The binder covered a largely hydrophobic patch on a bacterial universal stress protein, made up of an exposed strand, the helices beside it and loops near both ends of the chain. All the structures and binding outcomes here came from computation, and none was measured.

Target sequence: MVTIKTILVPTDFSEFSKVALPYAVDIAKKYGAKITLFHVFDEELLSPIFFEAGGKAEQYFQRLKADFDSAVEQFLEDIDTEDVEIETHLANGKPFVEILRFIKSNGMDLVVMGTHGRSGLAHALMGSVTEKVVRKALCPVLVVRHPEMEFELV

Starting minibinder, 88 residues: MSEEEKKYQVIVELNPDEFEKAFELLNELRKRGIFAFIEIDADSGKPVVISGDPNMSPEEIKEIIESILKEDEDIEYYIEVEAEKEEN

In silico complex, binder last:
């Protein structure tokens, strides 16, 4: 018998990550699982911003948390989550490291992630964060491949 | 020329209403220590179990998968071996 109590949904709030959420919600409804929406601020991308902001680190992190809360609100706006418990978690560090750490520390049962698709059947090409999570996670990983979406020229 | 690192994946495609069976297959593979995950194409909704192991041939993995799936004679699936593409 398959039991799923906890589902981790890492997101960067892109359309690629958004396609995974309806599948996570459907699974959560089916199994009575709780969803954790998980976002990681990458410290390496933020270092120049710290120096140029000129402000105190605490004020900057409060701004990040407010932006995160707003992004979550928009991300969920058009998704039917009525019977699903959803919590949010914001971490700071390298995305794949923090995702893997959270899975291990909290004993997550399933990770549901998005990636952009390739033409044809089942291709395992994916972004570096998704690939590292798929290869190293201590729990099963479900990858939802986004329909081909026009970016500039792929 | 040295060409010693070839990577293969064993790919099992199931019907959209067979997600639970895809998840069961995934769990059975992981119990055996075989790397596996599920990919869903958002257009078709078909779950695809992708698996591989650096210490097993693709034929060995395919035989394991077929033995697991044959226990449920009602299941319909497509299975193939695919060379893993290199990223540029």
């Amino acid at each position: 018998m398959v039991t799923i109590k906890t589902i981790l949904v890492p997101t960067d709030f892109s359309e690629f990550s958004k396609v995974a959420l309806p599948y996570a919600v459907d699974i959560a409804k089916k199994y009575g699982a709780k969803i954790t929406l998980f976002h990681v601020f990458d410290e390496e991308l933020l270092s120049p911003i710290f120096f140029e902001a000129g402000g105190k680190a605490e004020q900057y992190f409060q701004r990040l948390k407010a932006d995160f809360d707003s992004a979550v609100e928009q991300f969920l706006e058009d998704i039917d989550t009525e019977d699903v418990e959803i919590e949010t978690h914001l971490a700071n560090g390298k995305p794949f490291v923090e995702i893997l750490r959270f899975i291990k520390s909290n004993g997550m049962d399933l990770v549901v992630m998005g990636t952009h698709g390739r033409s044809g059947l089942a291709h395992a090409l994916m972004g570096s964060v998704t690939e590292k999570v798929v290869r190293k996670a201590l729990c099963p990983v479900l990858v939802v491949r986004h329909p081909e979406m026009e970016f500039e020229l792929v | 020329m040295s060409e010693e690192e070839k990577k293969y994946q064993v790919i099992v495609e199931l019907n959209p209403d067979e997600f639970e069976k895809a998840f069961e297959l995934l769990n059975e593979l992981r119990k055996r220590g075989i790397f596996a995950f599920i990919e869903i194409d958002a257009d078709s909704g078909k779950p695809v179990v992708i698996s591989g192991d650096p210490n097993m041939s693709p034929e060995e993995i395919k035989e394991i998968i077929e033995s697991i799936l044959k226990e449920d004679e009602d299941i319909e699936y497509y299975i193939e071996v695919e060379a893993e593409k290199e990223e540029n």

In the starting model, the binder's second strand paired with the target's edge strand, Ile38 and Ile40 making backbone hydrogen bonds along target Val141 to Arg145. The binder's first helix lay alongside, over target Ile4, Ile27 and Pro140. Each trial was built on the best design so far, the current lead.

Trial 1 combined F35L, F37Y and I38D, and predicted binding fell far below the starting design's. No reliable pose emerged, so only the old contacts offered clues. Binder Phe35 had rested on target Val134 and Arg135, Phe37 on Met126, Val134, Val141 and Val143, and Ile38 against Leu142. A hydroxyl and a charge were plausibly costly in such greasy surroundings, and aspartate is a poor strand former, but the blame could not be divided.

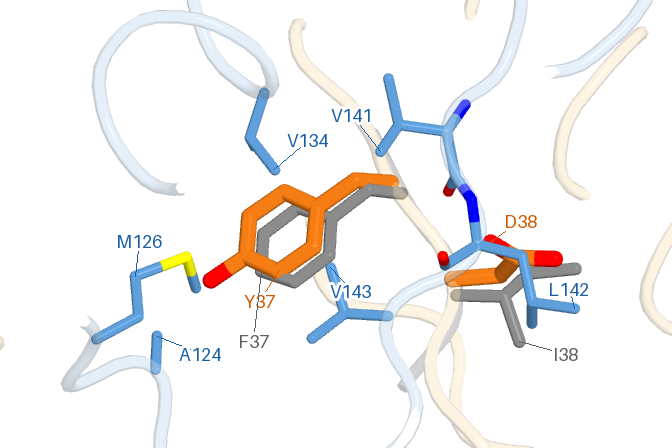
F37Y and I38D laid onto the earlier pose near target Met126, Val134 and Val141 to Val143, with old side chains gray, new ones orange and target residues blue. Only one of the repeated predictions is pictured each time, with dashes for its possible hydrogen bonds; the description keeps to bonds found in a majority of the models.

Trial 2 was N27F, and the short version was better predicted binding. Asn27, on the binder's first helix, had only grazed target Val2 and Pro140, whereas phenylalanine settled against both and against Ile4. The ring probably covered nonpolar surface that a small amide could not. The pose also shifted, with binder Phe23 leaving target Pro140 for Ile27 and Leu142. This became the current lead.

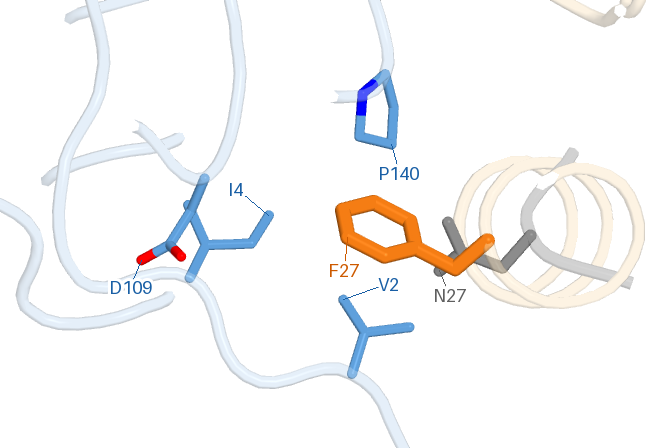
N27F with target Val2, Ile4 and Pro140.

In trial 3, the E20L, E24I and E87L variant was predicted to engage the target far less strongly than the current lead did. Binder Glu20 had formed a salt bridge with target Lys30, which leucine could not keep, and Ile24 only brushed target Val2, where Glu24 had rested. Leu87 found new contacts with target Glu131 and Arg135, while binder Phe23 lost Leu142. The broken salt bridge was a reasonable suspect, though it was never tested alone.

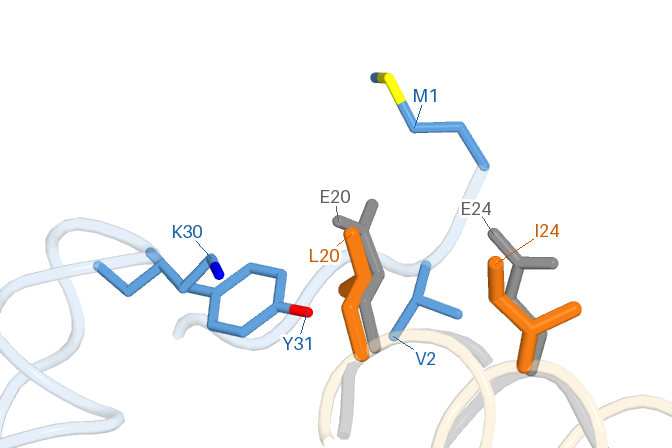
E20L and E24I with target Val2, Lys30 and Tyr31.

Trial 4 computed E24D against the current lead, and the outcome was flat for binding. The shorter acid hardly reached target Val2, which suggested that this helix position's contact was worth little. Glu24 stayed.

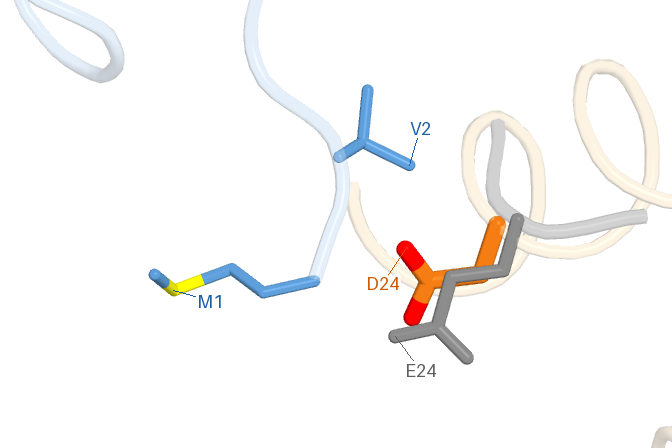
E24D with target Met1 and Val2.

Trial 5, I40M, was expected to weaken binding. Methionine kept the strand's backbone bonds and the contact with target Tyr23, but traded Leu142 for Val144. Binder Phe19 and Phe23 lost Leu142 as well, and a salt bridge gained between binder Asp41 and target Arg145 did not compensate. Branched, strand-friendly isoleucine probably organized the packing around Leu142 better than a flexible chain could.

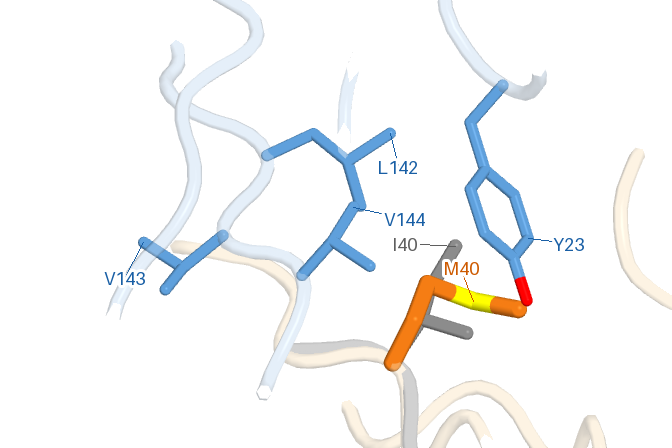
I40M with target Tyr23 and Leu142 to Val144.

Trial 6 paired I38Y with D43F, and per the model, binding moved sharply downward. The complex had no dependable pose. Binder Ile38 had sat within the paired strand against target Leu142, and Asp43 in the following loop against Pro147. A bulky tyrosine might have pried the strands apart, but this trial could not separate the two changes.

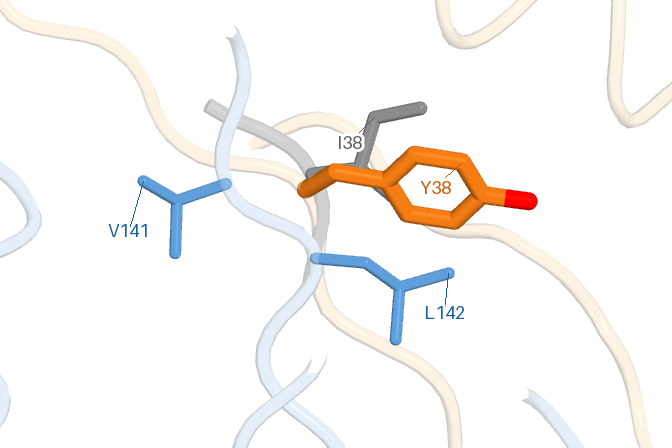
I38Y with target Val141 and Leu142.

For trial 7, D43K with S44R, the short version was that binding was predicted to improve. Binder Asp43 had touched target Pro147 while sitting close to the like charge of Glu148. Lys43 made only glancing contact with the proline, and position 44 had no lasting contact as serine or arginine. Packing therefore did not explain the gain. Relief of repulsion near an acidic stretch of the target was a plausible reason, and both changes joined the current lead.

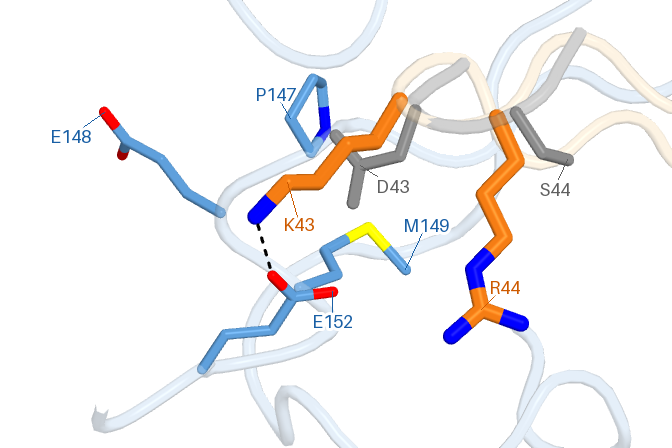
D43K and S44R with target Pro147, Glu148 and Glu152.

In trial 8, the L26A variant was predicted to hold the target less strongly than the current lead. Leu26, on the binder's first helix, had leaned on target Pro140, and alanine was too short to reach it. Binder Phe23 picked up the proline but gave up target Ile27, Tyr31 and Leu142. The leucine apparently both covered Pro140 and helped seat the helix, so it was kept.

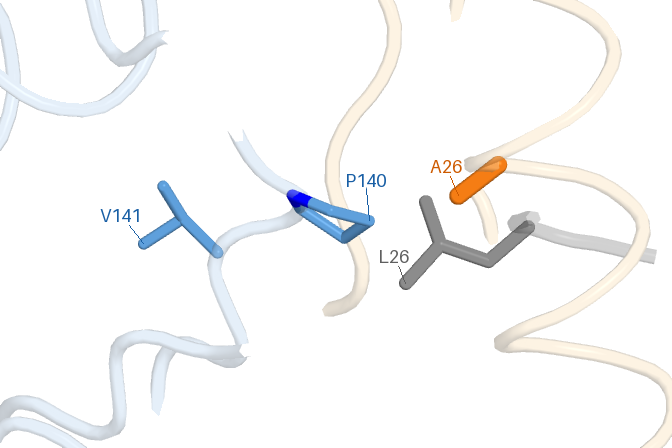
L26A with target Pro140 and Val141.

Trial 9 compared E5D with the current lead, and the computed outcome was level. Neither acid at this binder loop position held a contact with the target. Binder Ala42 lost touch with target Pro147 at no evident cost, and the change was not adopted.

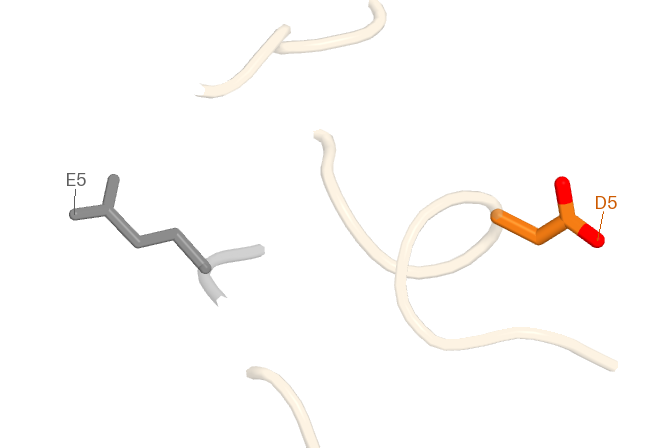
E5D, with the old binder laid onto the new pose and no target residue close enough to draw.

Trial 10, E82K, was expected to leave binding as it was. This position on the binder's fourth strand had no steady partner before or after, which probably explained why reversing its charge mattered so little.

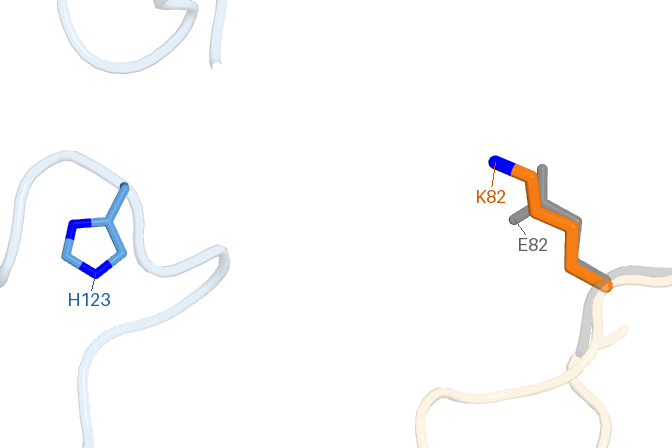
E82K with target His123.

Trial 11 took V48N together with E82K, and modelled binding moved neither up nor down. Val48, on the binder's third strand, did not engage the target, nor did the asparagine or either residue at 82. The current lead stood.

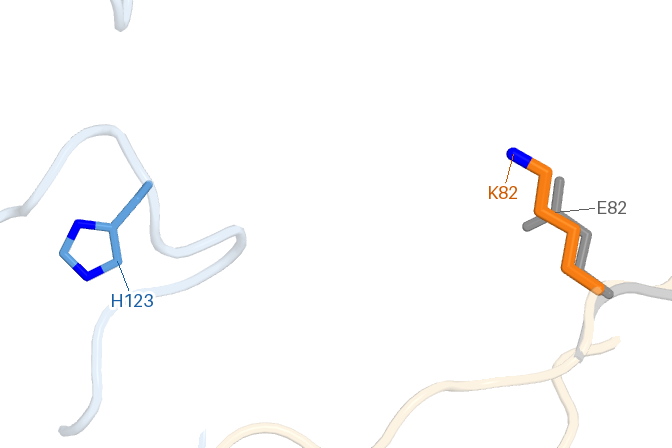
E82K with target His123.

Trial 12 was K43F, and the prediction came out as likely no change. Phenylalanine restored firm contact with target Pro147, while binder Glu39 lost Val143. With lysine and phenylalanine about equal, being rid of the acid may have mattered more here than carrying a positive charge. The result also pointed toward binder Tyr38 as the trouble in trial 6, although the backgrounds differed. Lys43 stayed.

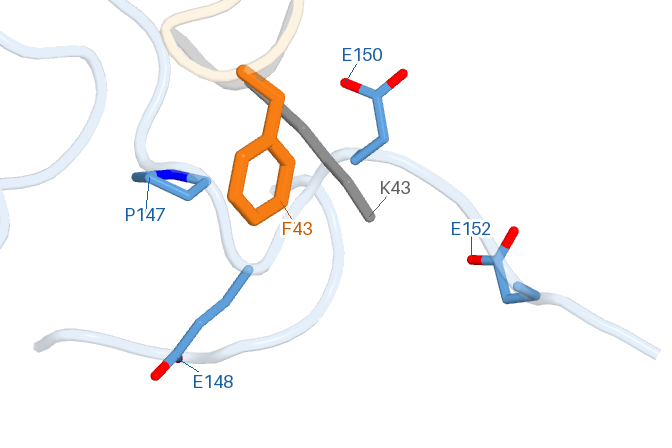
K43F with target Pro147, Glu148 and Glu150.

In trial 13, the F19L, F23L and A42L variant was predicted to engage the target more strongly than the current lead. On the binder's helix, position 19 moved from target Tyr23 to Ile27. Binder Leu23 kept target Ile27 and Tyr31 but let go of Leu110 and Leu142, and binder Phe27 took up Leu110.

In the binder's loop, Ala42 had offered only a backbone bond to target Arg145 and a contact with Pro147. Leucine kept those and reached target Val19, Tyr23 and Val144 too. Filling that nonpolar corner was an attractive explanation, but the smaller helix residues could also have improved the fit. All three changes were carried forward.

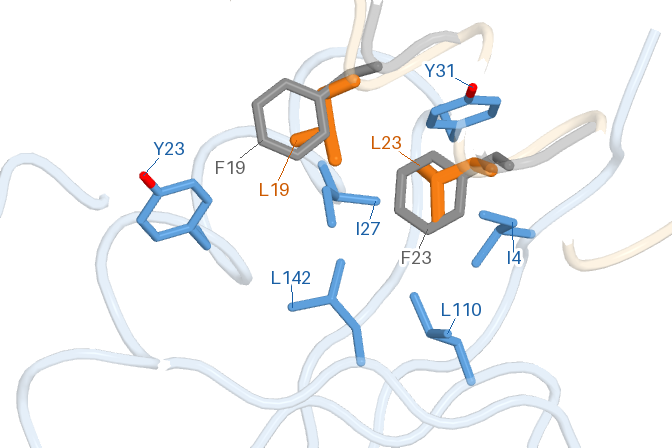
F23L and F19L with target Tyr23, Ile27, Tyr31, Leu110 and Leu142.

Trial 14 set F35M plus E82K against the current lead, with a flat computed outcome for binding. Binder Phe35 had rested on target Val134, while methionine only skimmed Val134 and Arg135, and position 82 again had no steady contact. This end of the binder's strand seemed to tolerate looser packing. Neither change was kept.

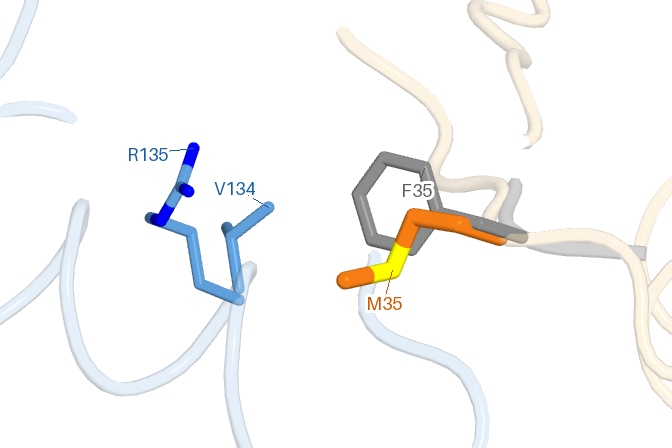
F35M with target Val134 and Arg135.

Trial 15 tried E82K alone on the newer lead, and it was expected to make no real difference to binding. As before, neither side chain found a lasting partner on the target.

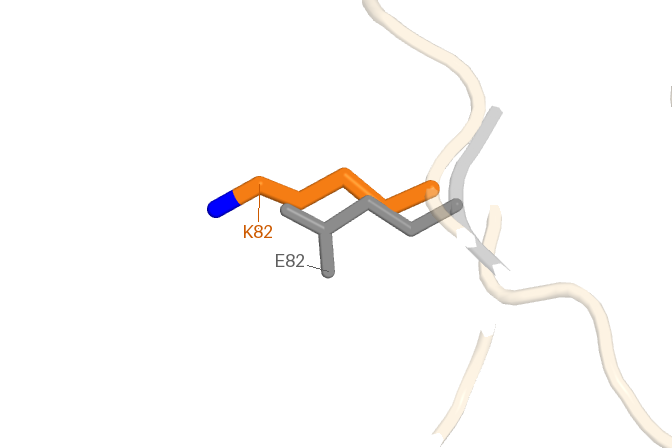
E82K, with no target residue close enough to draw.

The best design overall was the one from trial 13, carrying F19L, F23L, N27F, A42L, D43K and S44R. Its interface was modelled with confidence, and its predicted binding was far better than the starting design's.

Final sequence: MSEEEKKYQVIVELNPDELEKALELLFELRKRGIFAFIEIDLKRGKPVVISGDPNMSPEEIKEIIESILKEDEDIEYYIEVEAEKEEN

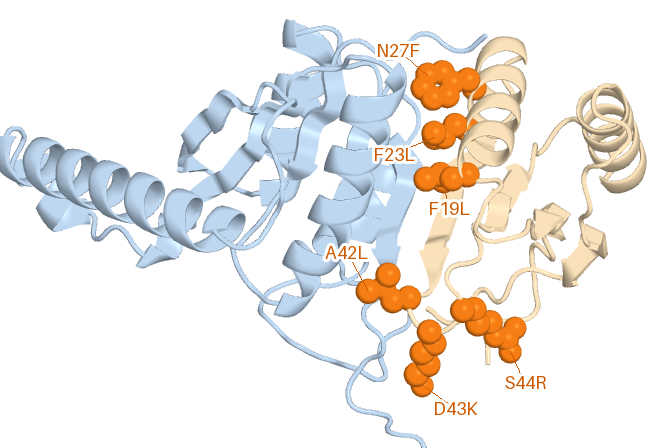
The whole final complex, with the target pale blue, the binder pale orange and side chains that differ from the start as orange spheres.

For this target, the predictions favored a binder strand paired with target Val141 to Arg145 and flanked by close hydrophobic packing. That meant isoleucine at binder positions 38 and 40 against target Leu142, with Phe37 over target Met126 and Val134. On the binder's helix, they favored an aromatic ring at 27 for target Val2, Ile4 and Pro140, and leucine at 26 for Pro140. Leucines at binder 19, 23 and 42 were favored as a set, as were basic residues at 43 and 44. Binder Arg30, hydrogen bonded to the backbone of target Ala137 and Cys139, persisted but was never varied.

The predictions argued against shrinking binder position 26 or putting methionine at 40. Less certainly, since these came from combined changes, they disfavored charge or bulk at 38, an acid near target Glu148, and replacing binder Glu20 beside target Lys30 with a hydrophobic residue. Changes at binder positions 5, 48 and 82, which had no steady target contact, offered no predicted gain.